A protein surface that mixes aromatic rings, branched hydrocarbon side chains and carboxylates poses a problem of matching. A binder has to cover the nonpolar patches closely while leaving partners for any polar groups that it takes away from water. The surface in this case belonged to an SH3 domain-containing protein from the fungal order Pleosporales, and the binder was an antibody Fv. All structures and binding effects described here came from computer modelling, and none is a laboratory result.

Target sequence: MSNTPRRPRLQPRPIRVKAIHAFSAQRSSELSLSPGDEIVVCEINEIGWTFGRCLANGRSGWFPITYTEDVGVEMTLERL

Starting Fv: VH: EVQLVQSGAEVKKPGESLKISCKGSGYTFTNHGIGWVRQMPGKGLEWMGIIFPLASVTRYSPSFQGQVTISADKSISTAYLQWSSLKASDTAMYYCARLENLGRGFGFWGQGTLVTVSS VL: DIVMTQSPDSLAVSLGERATINCKSSQSLFRLVLNKNLLAWYQQKPGQPPKLLIYWASTRASGVPDRFSGSGSGTDFTLTISSLQAEDVAVYYCQQSLKTPYTFGQGTKVEIK

Predicted structure:
Amino acid sequence: MSNTPRRPRLQPRPIRVKAIHAFSAQRSSELSLSPGDEIVVCEINEIGWTFGRCLANGRSGWFPITYTEDVGVEMTLERL
Amino acid sequence: EVQLVQSGAEVKKPGESLKISCKGSGYTFTNHGIGWVRQMPGKGLEWMGIIFPLASVTRYSPSFQGQVTISADKSISTAYLQWSSLKASDTAMYYCARLENLGRGFGFWGQGTLVTVSS
Amino acid sequence: DIVMTQSPDSLAVSLGERATINCKSSQSLFRLVLNKNLLAWYQQKPGQPPKLLIYWASTRASGVPDRFSGSGSGTDFTLTISSLQAEDVAVYYCQQSLKTPYTFGQGTKVEIK
């Protein structure tokens, strides 16, 4: 479980994802997810660990991207 | 290097239970989901469901929800597919497959487990 | 559920000629956060498990010959075999991995004419 890279910088106009599975952080560097949580994505590594910030509680950390889906795929995407 | 090795062929009668296995090796088991795929004789591939072993999250195709149980044992890097009461219509080849990172599809497949259910 | 529909159901092509298989999804397969279409193609020969050929709609998996190429985006995708070889006789499946259930197309059987 040493796959988590160091913290990256947050993007200024980031893509949002929504948790679709629960995930309990195993390390202080990880972000726990509850279904429905919206996360602002900062970086994704090669193995799918993703650094982001949960909008509801302001916490940041690494989480698996496969536990999420895009926010509002049918809606006009926010301009970057 | 990466291998998925499935348990051997099964011949069963209707009403019997069955649990088949898929052992992963050559990678960190909790980094990947393990999906199960049915192929009935002469038919196409049907996605049954997946387990994400990291958090023990399971998702099923609606056609298989309540019909099978997908589980995993992280300590031995093994996923399972289980029936409580087999039907003749469960006769098929069953594959396990590893979901690749970043939406790269199912890159590694087990050799398949043939399940035959007949009176 | 995302429905995956392949066409044709079967295809006969002369050796060395082009084979083209289409796959249509009922919803866009684009994953914005990855900037990729989550569409894969598999080859299955008799008695063998499926083999991943293409992922992200157009990226060849390791060890897959250059004659296999994928194209398309959103809801419409194509697998092309530029010069059919004898060993390419198989059933080909598309699959989406955007949303569970990760559905397959019905398959396209490719034969030598």
């Amino acid at each position: 479980m040493s796959n988590t890279p160091r913290r990256p910088r947050l993007q200024p106009r980031p893509i949002r994802v929504k948790a679709i599975h629960a995930f309990s952080a195993q390390r202080s560097s990880e972000l726990s997810l509850s279904p429905g949580d919206e996360i602002v994505v900062c970086e994704i590594n090669e193995i799918g660990w993703t650094f982001g910030r949960c909008l509801a509680n302001g916490r940041s950390g690494w989480f698996p991207i496969t536990y999420t889906e895009d926010v509002g795929v049918e809606m006009t995407l926010e301009r970057l | 290097e990466v291998q998925l090795v499935q348990s051997g062929a099964e011949v069963k009668k209707p009403g019997e239970s069955l649990k088949i296995s898929c052992k992963g090796s050559g990678y960190t088991f909790t980094n990947h989901g393990i999906g199960w795929v049915r192929q009935m004789p002469g038919k196409g591939l049907e996605w049954m469901g997946i387990i994400f072993p990291l958090a023990s999250v399971t998702r099923y195709s609606p056609s298989f929800q309540g019909q099978v149980t997908i589980s995993a044992d992280k300590s031995i890097s093994t996923a399972y597919l289980q029936w409580s009461s087999l039907k003749a219509s469960d006769t098929a080849m069953y594959y396990c497959a590893r979901l690749e990172n970043l939406g790269r599809g199912f890159g590694f497949w087990g050799q398949g487990t043939l399940v035959t259910v007949s009176s | 559920d995302i429905v995956m529909t392949q066409s044709p159901d079967s295809l006969a092509v002369s050796l060395g000629e082009r084979a083209t298989i289409n796959c249509k999804s009922s919803q866009s397969l684009f994953r914005l956060v990855l900037n990729k279409n989550l569409l894969a193609w598999y080859q299955q020969k008799p008695g063998q498990p499926p083999k991943l050929l293409i992922y992200w709609a157009s990226t060849r998996a390791s060890g897959v010959p250059d004659r296999f190429s994928g194209s398309g985006s959103g809801t419409d995708f194509t697998l092309t075999i530029s010069s059919l070889q004898a060993e390419d006789v198989a059933v080909y499946y598309c699959q989406q991995s955007l949303k569970t259930p990760y559905t397959f197309g019905q398959g396209t059987k490719v034969e030598i004419k």

Antibody residues carry the prefix HC (heavy chain) or LC (light chain) and are numbered sequentially along each chain, without a standard antibody scheme. Residues with no prefix belong to the target. In the starting model, CDR-H2 lay across His21, Phe23, Trp49 and Tyr67, CDR-H3 met the loop around Ile47, and CDR-L1 reached Asp70 and a cluster of aliphatic residues. Each mutant was made from the best design so far, the incumbent, and compared with it.

The first mutant combined HC Asn101Arg with LC Val33Tyr and was predicted to bind far worse. HC Asn101, in CDR-H3, had rested against Ile47 and hydrogen-bonded to its backbone. LC Val33, in CDR-L1, had nestled among Ile15, Val17, Val41, Ile44 and Ile65, with a backbone hydrogen bond to Asp70. Both new side chains were much larger, but the mutant could not be placed reliably on the target, and the loss could not be assigned to either one.

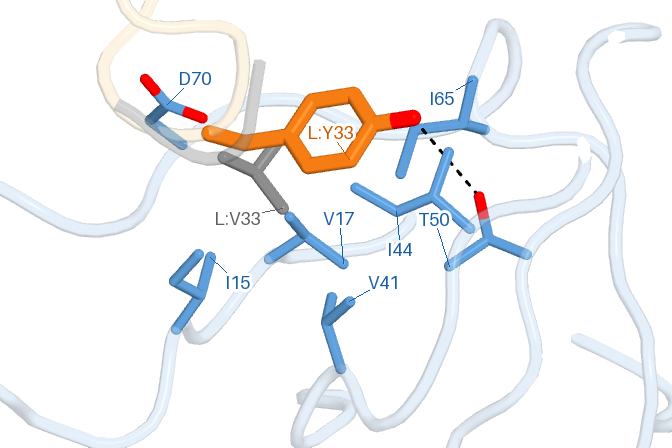
LC Val33Tyr is shown near Ile15, Val17, Val41, Ile44, Ile65 and Asp70, with the old side chain gray, the new one orange and target residues blue. In every panel, a dashed line is a polar contact in that particular model; the description keeps to bonds found in a majority of the models.

LC Val33Ser, made alone, was also expected to hurt severely, and it too gave no trustworthy complex. Serine is small enough to fit, but it offers a hydroxyl where valine offered methyl groups. The likely cost was an underfilled hydrophobic cluster with a polar group inside it.

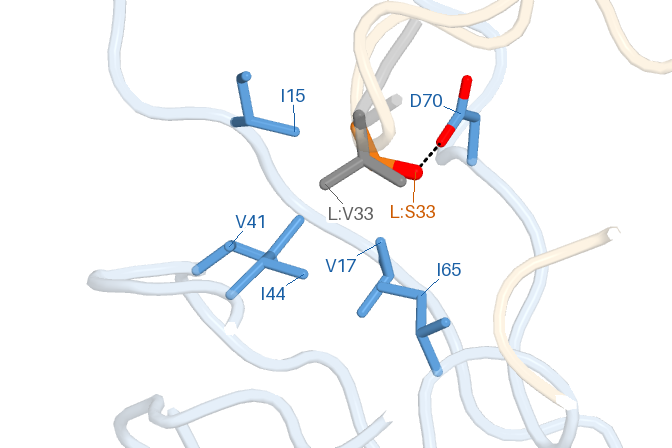
LC Val33Ser is shown among Ile15, Val17, Val41, Ile44, Ile65 and Asp70.

With HC Val57Gln, in CDR-H2, the antibody was predicted to bind worse. Valine had touched both His21 and Tyr67. Glutamine stayed against Tyr67 and hydrogen-bonded to it, but left His21, while nearby HC Ala55 lost its packing and its backbone hydrogen bond with Tyr67. The new bond apparently did not repay the loss of a compact fit against the two rings.

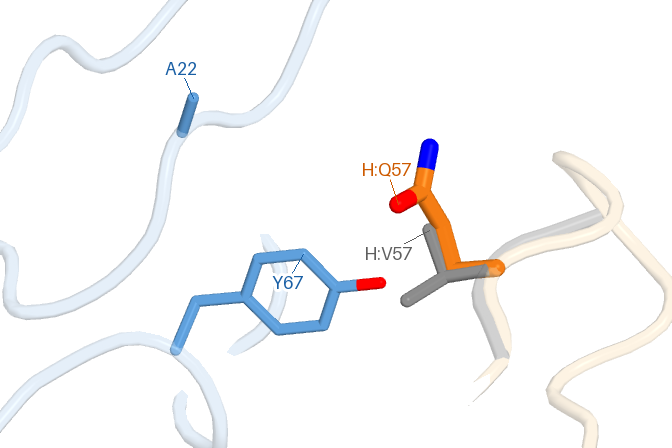
HC Val57Gln is shown beside Ala22 and Tyr67, with the old binder laid onto the new pose.

HC Phe52Ile was expected to hurt badly. The phenylalanine, also in CDR-H2, had leaned on His21 and Tyr67, and the mutant yielded no dependable arrangement in which to inspect new contacts. Since isoleucine is hydrophobic too, the inference was that this position needed the reach or flat face of a ring.

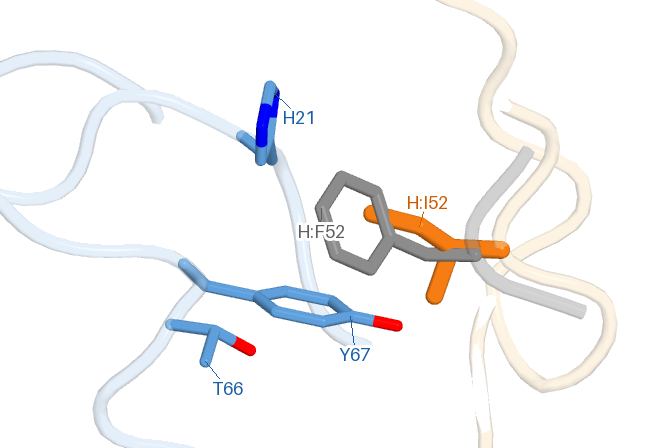
HC Phe52Ile is shown with His21, Thr66 and Tyr67.

The CDR-L1 mutant LC Arg31Asn was predicted to bind much worse. Arginine had hydrogen-bonded to the side chain and backbone of Thr68, run alongside Glu69 and Asp70, and formed a salt bridge with Asp70. The mutant's position on the target was uncertain, but a short, neutral asparagine could hardly have spanned this acidic strand or answered its charge. The starting design remained the incumbent.

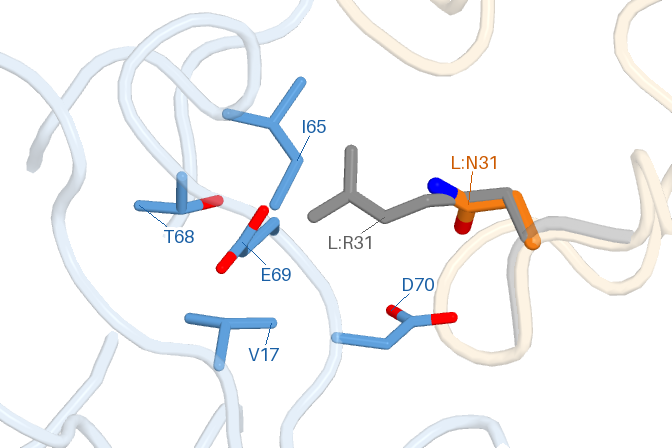
LC Arg31Asn is shown near Thr68, Glu69 and Asp70, with the mutant laid onto the earlier design's pose.

In CDR-H1, HC Asn31Ser was expected to hurt. Asparagine had only grazed Ile47 and Trp49, and the shorter serine made no persistent contact with the target. That marginal touch may have mattered, although the contacts alone did not readily explain the result.

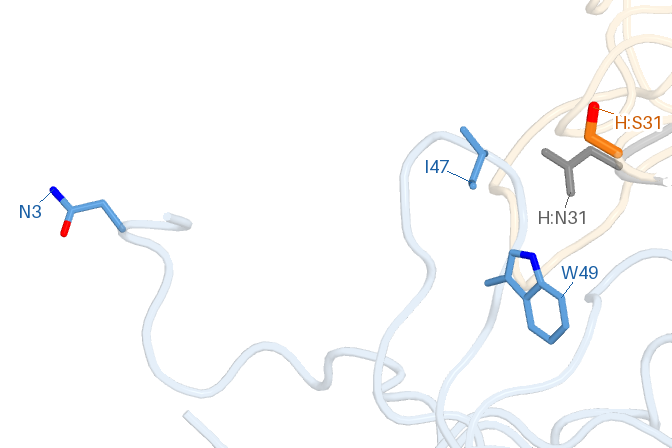
HC Asn31Ser is shown near Ile47 and Trp49.

HC Ala55Gln was predicted to bind better. Alanine had sat against Tyr67, with a backbone hydrogen bond to it. The longer glutamine reached Phe23 and Ser24 instead and hydrogen-bonded to the Ser24 backbone, a natural partner for an amide. This evidently outweighed the losses elsewhere: HC Leu54 left Phe23, HC Leu102 left Gly48, and HC Asn101 gave up its bond to the Ile47 backbone. The mutant became the incumbent.

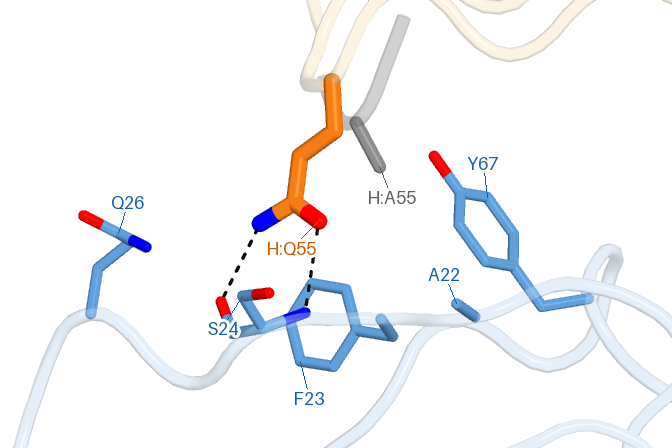
HC Ala55Gln is shown with Phe23, Ser24, Gln26 and Tyr67.

The CDR-H3 replacement HC Gly103Phe was expected to help. Glycine had made no lasting contact, whereas the phenyl ring settled against Ile65 and Thr66, probably covering nonpolar surface that had gone unused. The light chain's contacts shifted too, with LC Arg31 and LC Leu34 meeting Ile65 as LC Val33 lost it. The replacement was carried forward alongside HC Gln55.

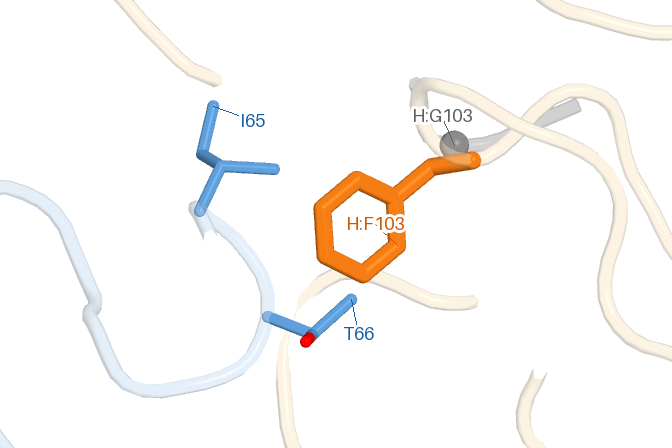
HC Gly103Phe is shown against Ile65 and Thr66.

HC Asn101Lys was predicted to bind far worse than this new incumbent. Lysine touched Ile47 just as asparagine had, while HC Arg59 gained contact with Ile20 and LC Leu34 lost Ile65. These small changes did not account for so large an effect. A long, charged side chain may have been poorly accommodated here, which would also fit the earlier arginine mutant. Despite the neighboring Glu46, no salt bridge appeared.

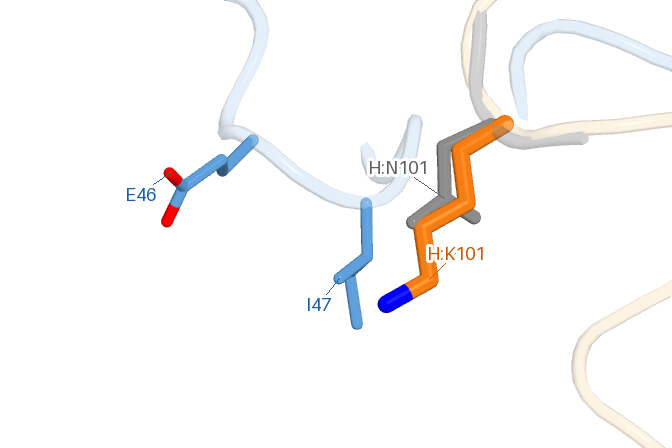
HC Asn101Lys is shown beside Glu46 and Ile47.

Replacing a CDR-H2 leucine, in HC Leu54Lys, was expected to hurt. Leucine had lain against Trp49, but lysine held no steady contact with the target, and LC Leu34 again parted from Ile65. Lysine can sometimes bind an indole face, yet here it seemed simply to leave the ring uncovered.

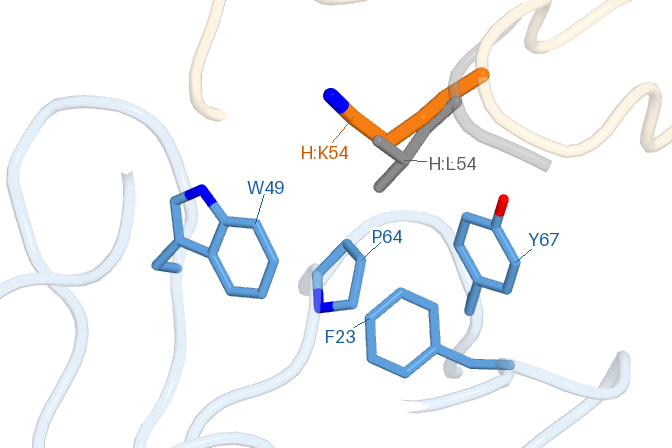
HC Leu54Lys is shown with Phe23, Trp49, Pro64 and Tyr67.

The reversion HC Gln55Ala was predicted to bind worse. Alanine recovered its contacts with Tyr67, and HC Phe52, HC Leu54 and HC Leu102 regained Tyr67, Phe23 and Gly48, respectively, although LC Leu34 lost Ile65. The restored contacts apparently could not replace glutamine's hold on Phe23 and Ser24. Glutamine was thus favored both with and without HC Phe103, and it stayed.

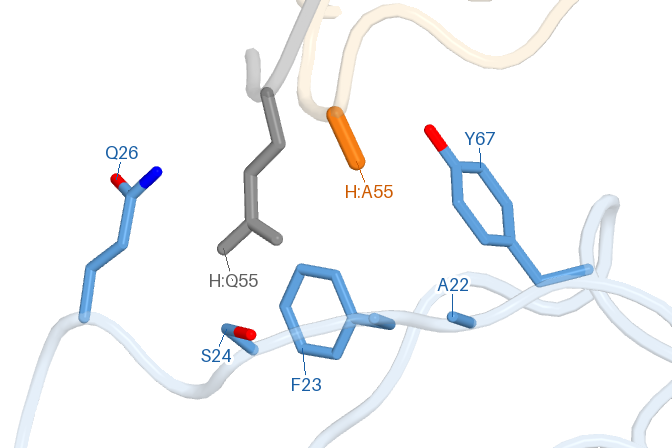
HC Gln55Ala is shown with Phe23, Ser24, Gln26 and Tyr67.

LC Val33Tyr, now made by itself, was expected to hurt greatly. Tyrosine kept Ile15 and Ile44 and picked up Ile65, which LC Leu34 lost, but it no longer reached Val17 or Val41. The ring was probably too bulky to sit where valine had. Taken with the serine mutant, this suggested a pocket selective for both size and nonpolar character.

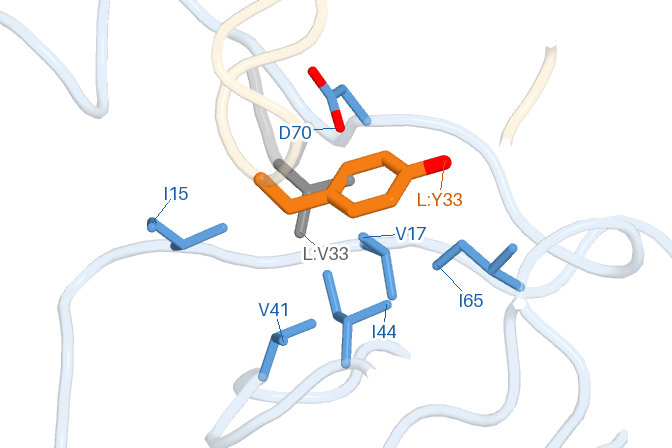
LC Val33Tyr is shown among Ile15, Val17, Val41, Ile44, Ile65 and Asp70.

The CDR-H2 double mutant HC Val57Pro with HC Arg59Asn was predicted to bind better. Proline preserved valine's contacts with His21 and Tyr67, and asparagine kept a hydrogen bond to His21 without arginine's packing. HC Phe52 regained Tyr67, HC Gln55 added a backbone hydrogen bond to it, and LC Leu32 reached Val73. Proline may have steadied the loop, but neither replacement was tested alone, so the credit belonged to the pair. The contact between LC Leu34 and Ile65 vanished here too, making it a poor explanation for the earlier losses. This mutant became the incumbent.

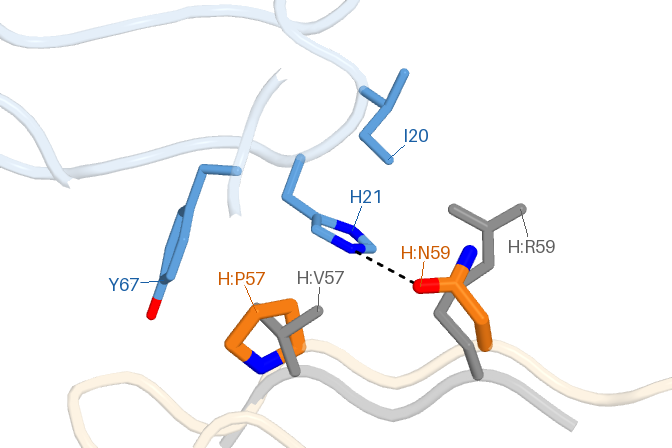
HC Val57Pro and HC Arg59Asn are shown with Ile20, His21 and Tyr67.

For LC Leu98Tyr, in CDR-L3, predicted binding was about the same. Leucine had merely brushed Glu69, and tyrosine lay against Asp70. An aromatic ring gains little from touching a carboxylate without a hydrogen bond, which may be why the added contact brought no benefit. Leucine was retained.

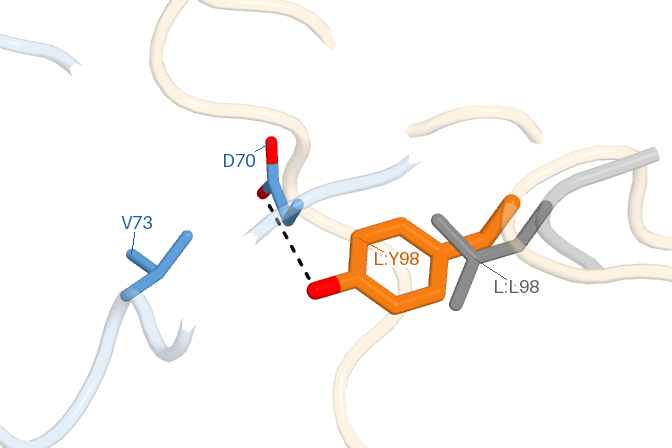
LC Leu98Tyr is shown near Asp70 and Val73.

HC Leu102Ile together with HC Phe103Trp was expected to hurt. Isoleucine kept leucine's contact with Glu46 and added Gly48. Tryptophan covered both Ile65 and Thr66, where phenylalanine by now touched only Thr66, while LC Arg31 lost Ile65. The larger ring may have crowded the light chain, or the branching of isoleucine may have strained CDR-H3, and the two effects could not be separated. Broader contact had not meant a better predicted fit.

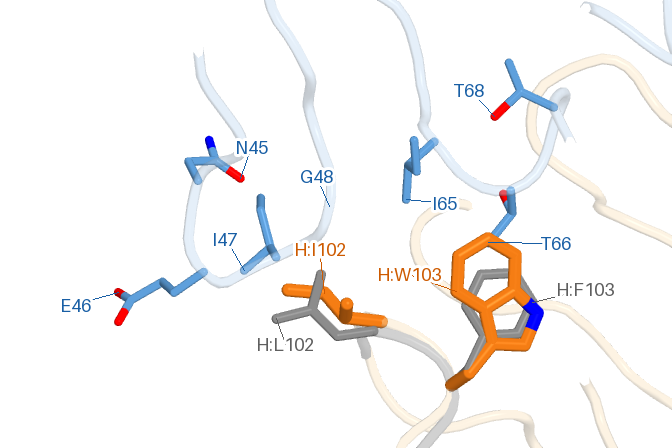
HC Leu102Ile and HC Phe103Trp are shown with Glu46, Gly48, Ile65 and Thr66.

With HC Phe103Arg, the antibody was predicted to bind far worse. Arginine only skimmed Thr66, on which the phenyl ring had rested, and the light chain lost the contacts of LC Arg31 with Ile65 and LC Lys99 with Glu69. A flexible, charged side chain was presumably a poor cover for this largely nonpolar patch.

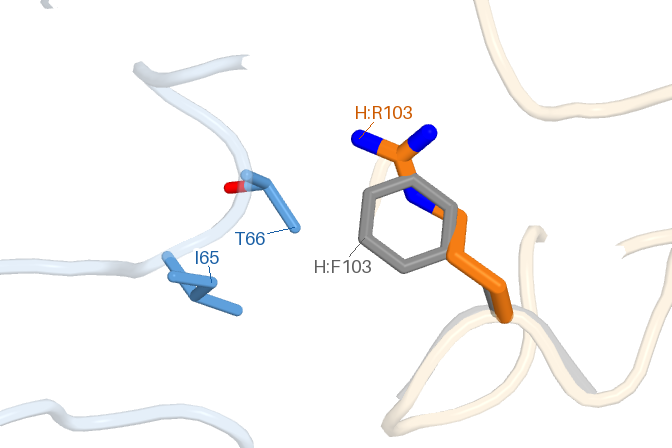
HC Phe103Arg is shown beside Ile65 and Thr66.

Pairing HC Pro57Glu with LC Leu34Tyr was expected to hurt heavily. Proline had fitted against His21 and Tyr67, while the CDR-L1 leucine had only just reached Ile44. No reliable complex emerged, and either replacement could have been responsible. A penalty for glutamate would agree with the earlier result for glutamine, another long, polar side chain at that position.

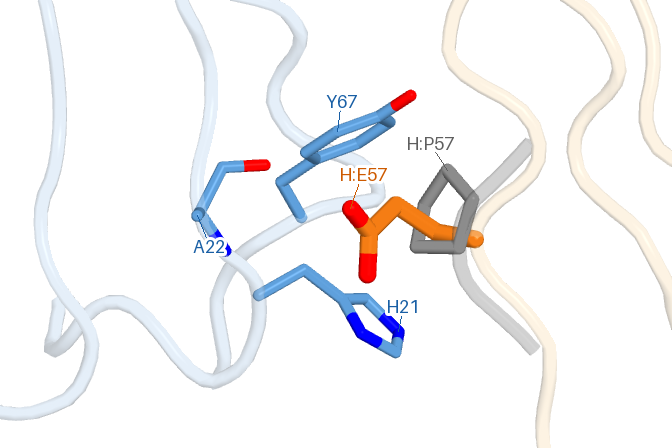
HC Pro57Glu is shown with His21, Ala22 and Tyr67.

LC Leu32Arg left predicted binding essentially unchanged. Arginine kept the contact with Ile15 and the backbone hydrogen bond to Asp70, but gave up leucine's contacts with Gly72 and Val73. Those outer contacts therefore seemed dispensable, and the backbone bond did not require this particular side chain. The incumbent stood.

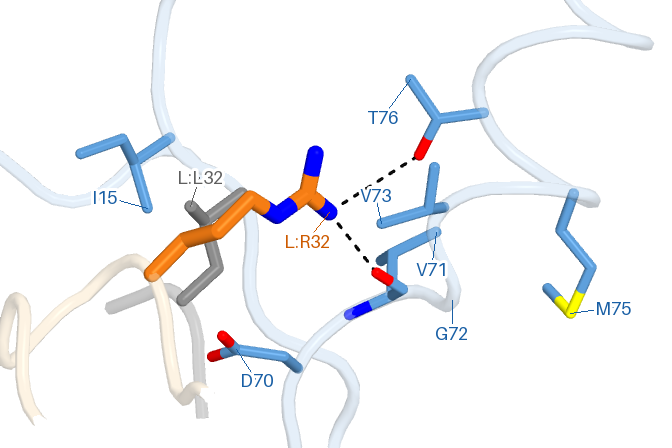
LC Leu32Arg is shown with Ile15, Asp70, Gly72 and Val73.

The best design overall carried HC Ala55Gln, HC Val57Pro, HC Arg59Asn and HC Gly103Phe, with the light chain unchanged. It was predicted to bind far better than the starting antibody, and its interface was modelled with confidence.

Final Fv: VH: EVQLVQSGAEVKKPGESLKISCKGSGYTFTNHGIGWVRQMPGKGLEWMGIIFPLQSPTNYSPSFQGQVTISADKSISTAYLQWSSLKASDTAMYYCARLENLFRGFGFWGQGTLVTVSS VL: DIVMTQSPDSLAVSLGERATINCKSSQSLFRLVLNKNLLAWYQQKPGQPPKLLIYWASTRASGVPDRFSGSGSGTDFTLTISSLQAEDVAVYYCQQSLKTPYTFGQGTKVEIK

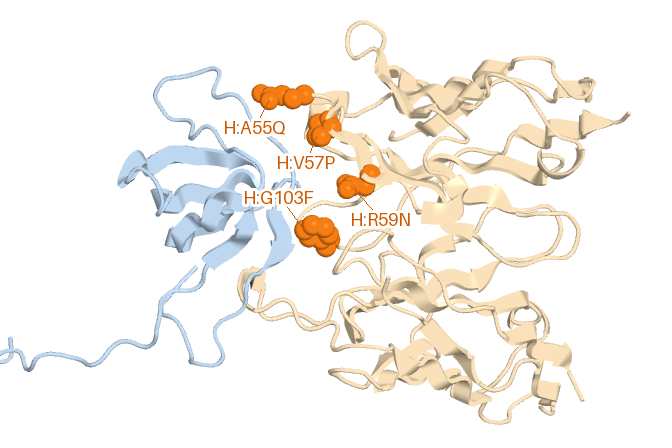
The whole final complex is shown with the target pale blue, the binder pale orange and the side chains that differ from the start as orange spheres.

On the light-chain side, the predictions favored a small, branched hydrocarbon at LC 33 for the pocket formed by Ile15, Val17, Val41 and Ile44, and arginine at LC 31 for the strand from Thr68 to Asp70. On the heavy-chain side, they favored phenylalanine at HC 52 against Tyr67, leucine at HC 54 on Trp49, glutamine at HC 55 reaching Phe23 and the Ser24 backbone, and phenylalanine at HC 103 over Thr66. His21 and Tyr67 were best served by a compact, nonpolar residue at HC 57, with proline favored in combination with asparagine at HC 59. Asparagine was also preferred at HC 31 and HC 101, for less evident reasons, while LC 32 and LC 98 each tolerated the replacement tried.

The predictions weighed against a polar or bulky residue in the aliphatic pocket, a long polar side chain at HC 57, and the loss of either the HC 52 ring or the LC 31 arginine. They also disfavored positive charge at HC 54, HC 101 and HC 103. Despite its acidic residues, this target was predicted to reward charge where a carboxylate was positioned to meet it, and close, well-shaped packing over its nonpolar patches.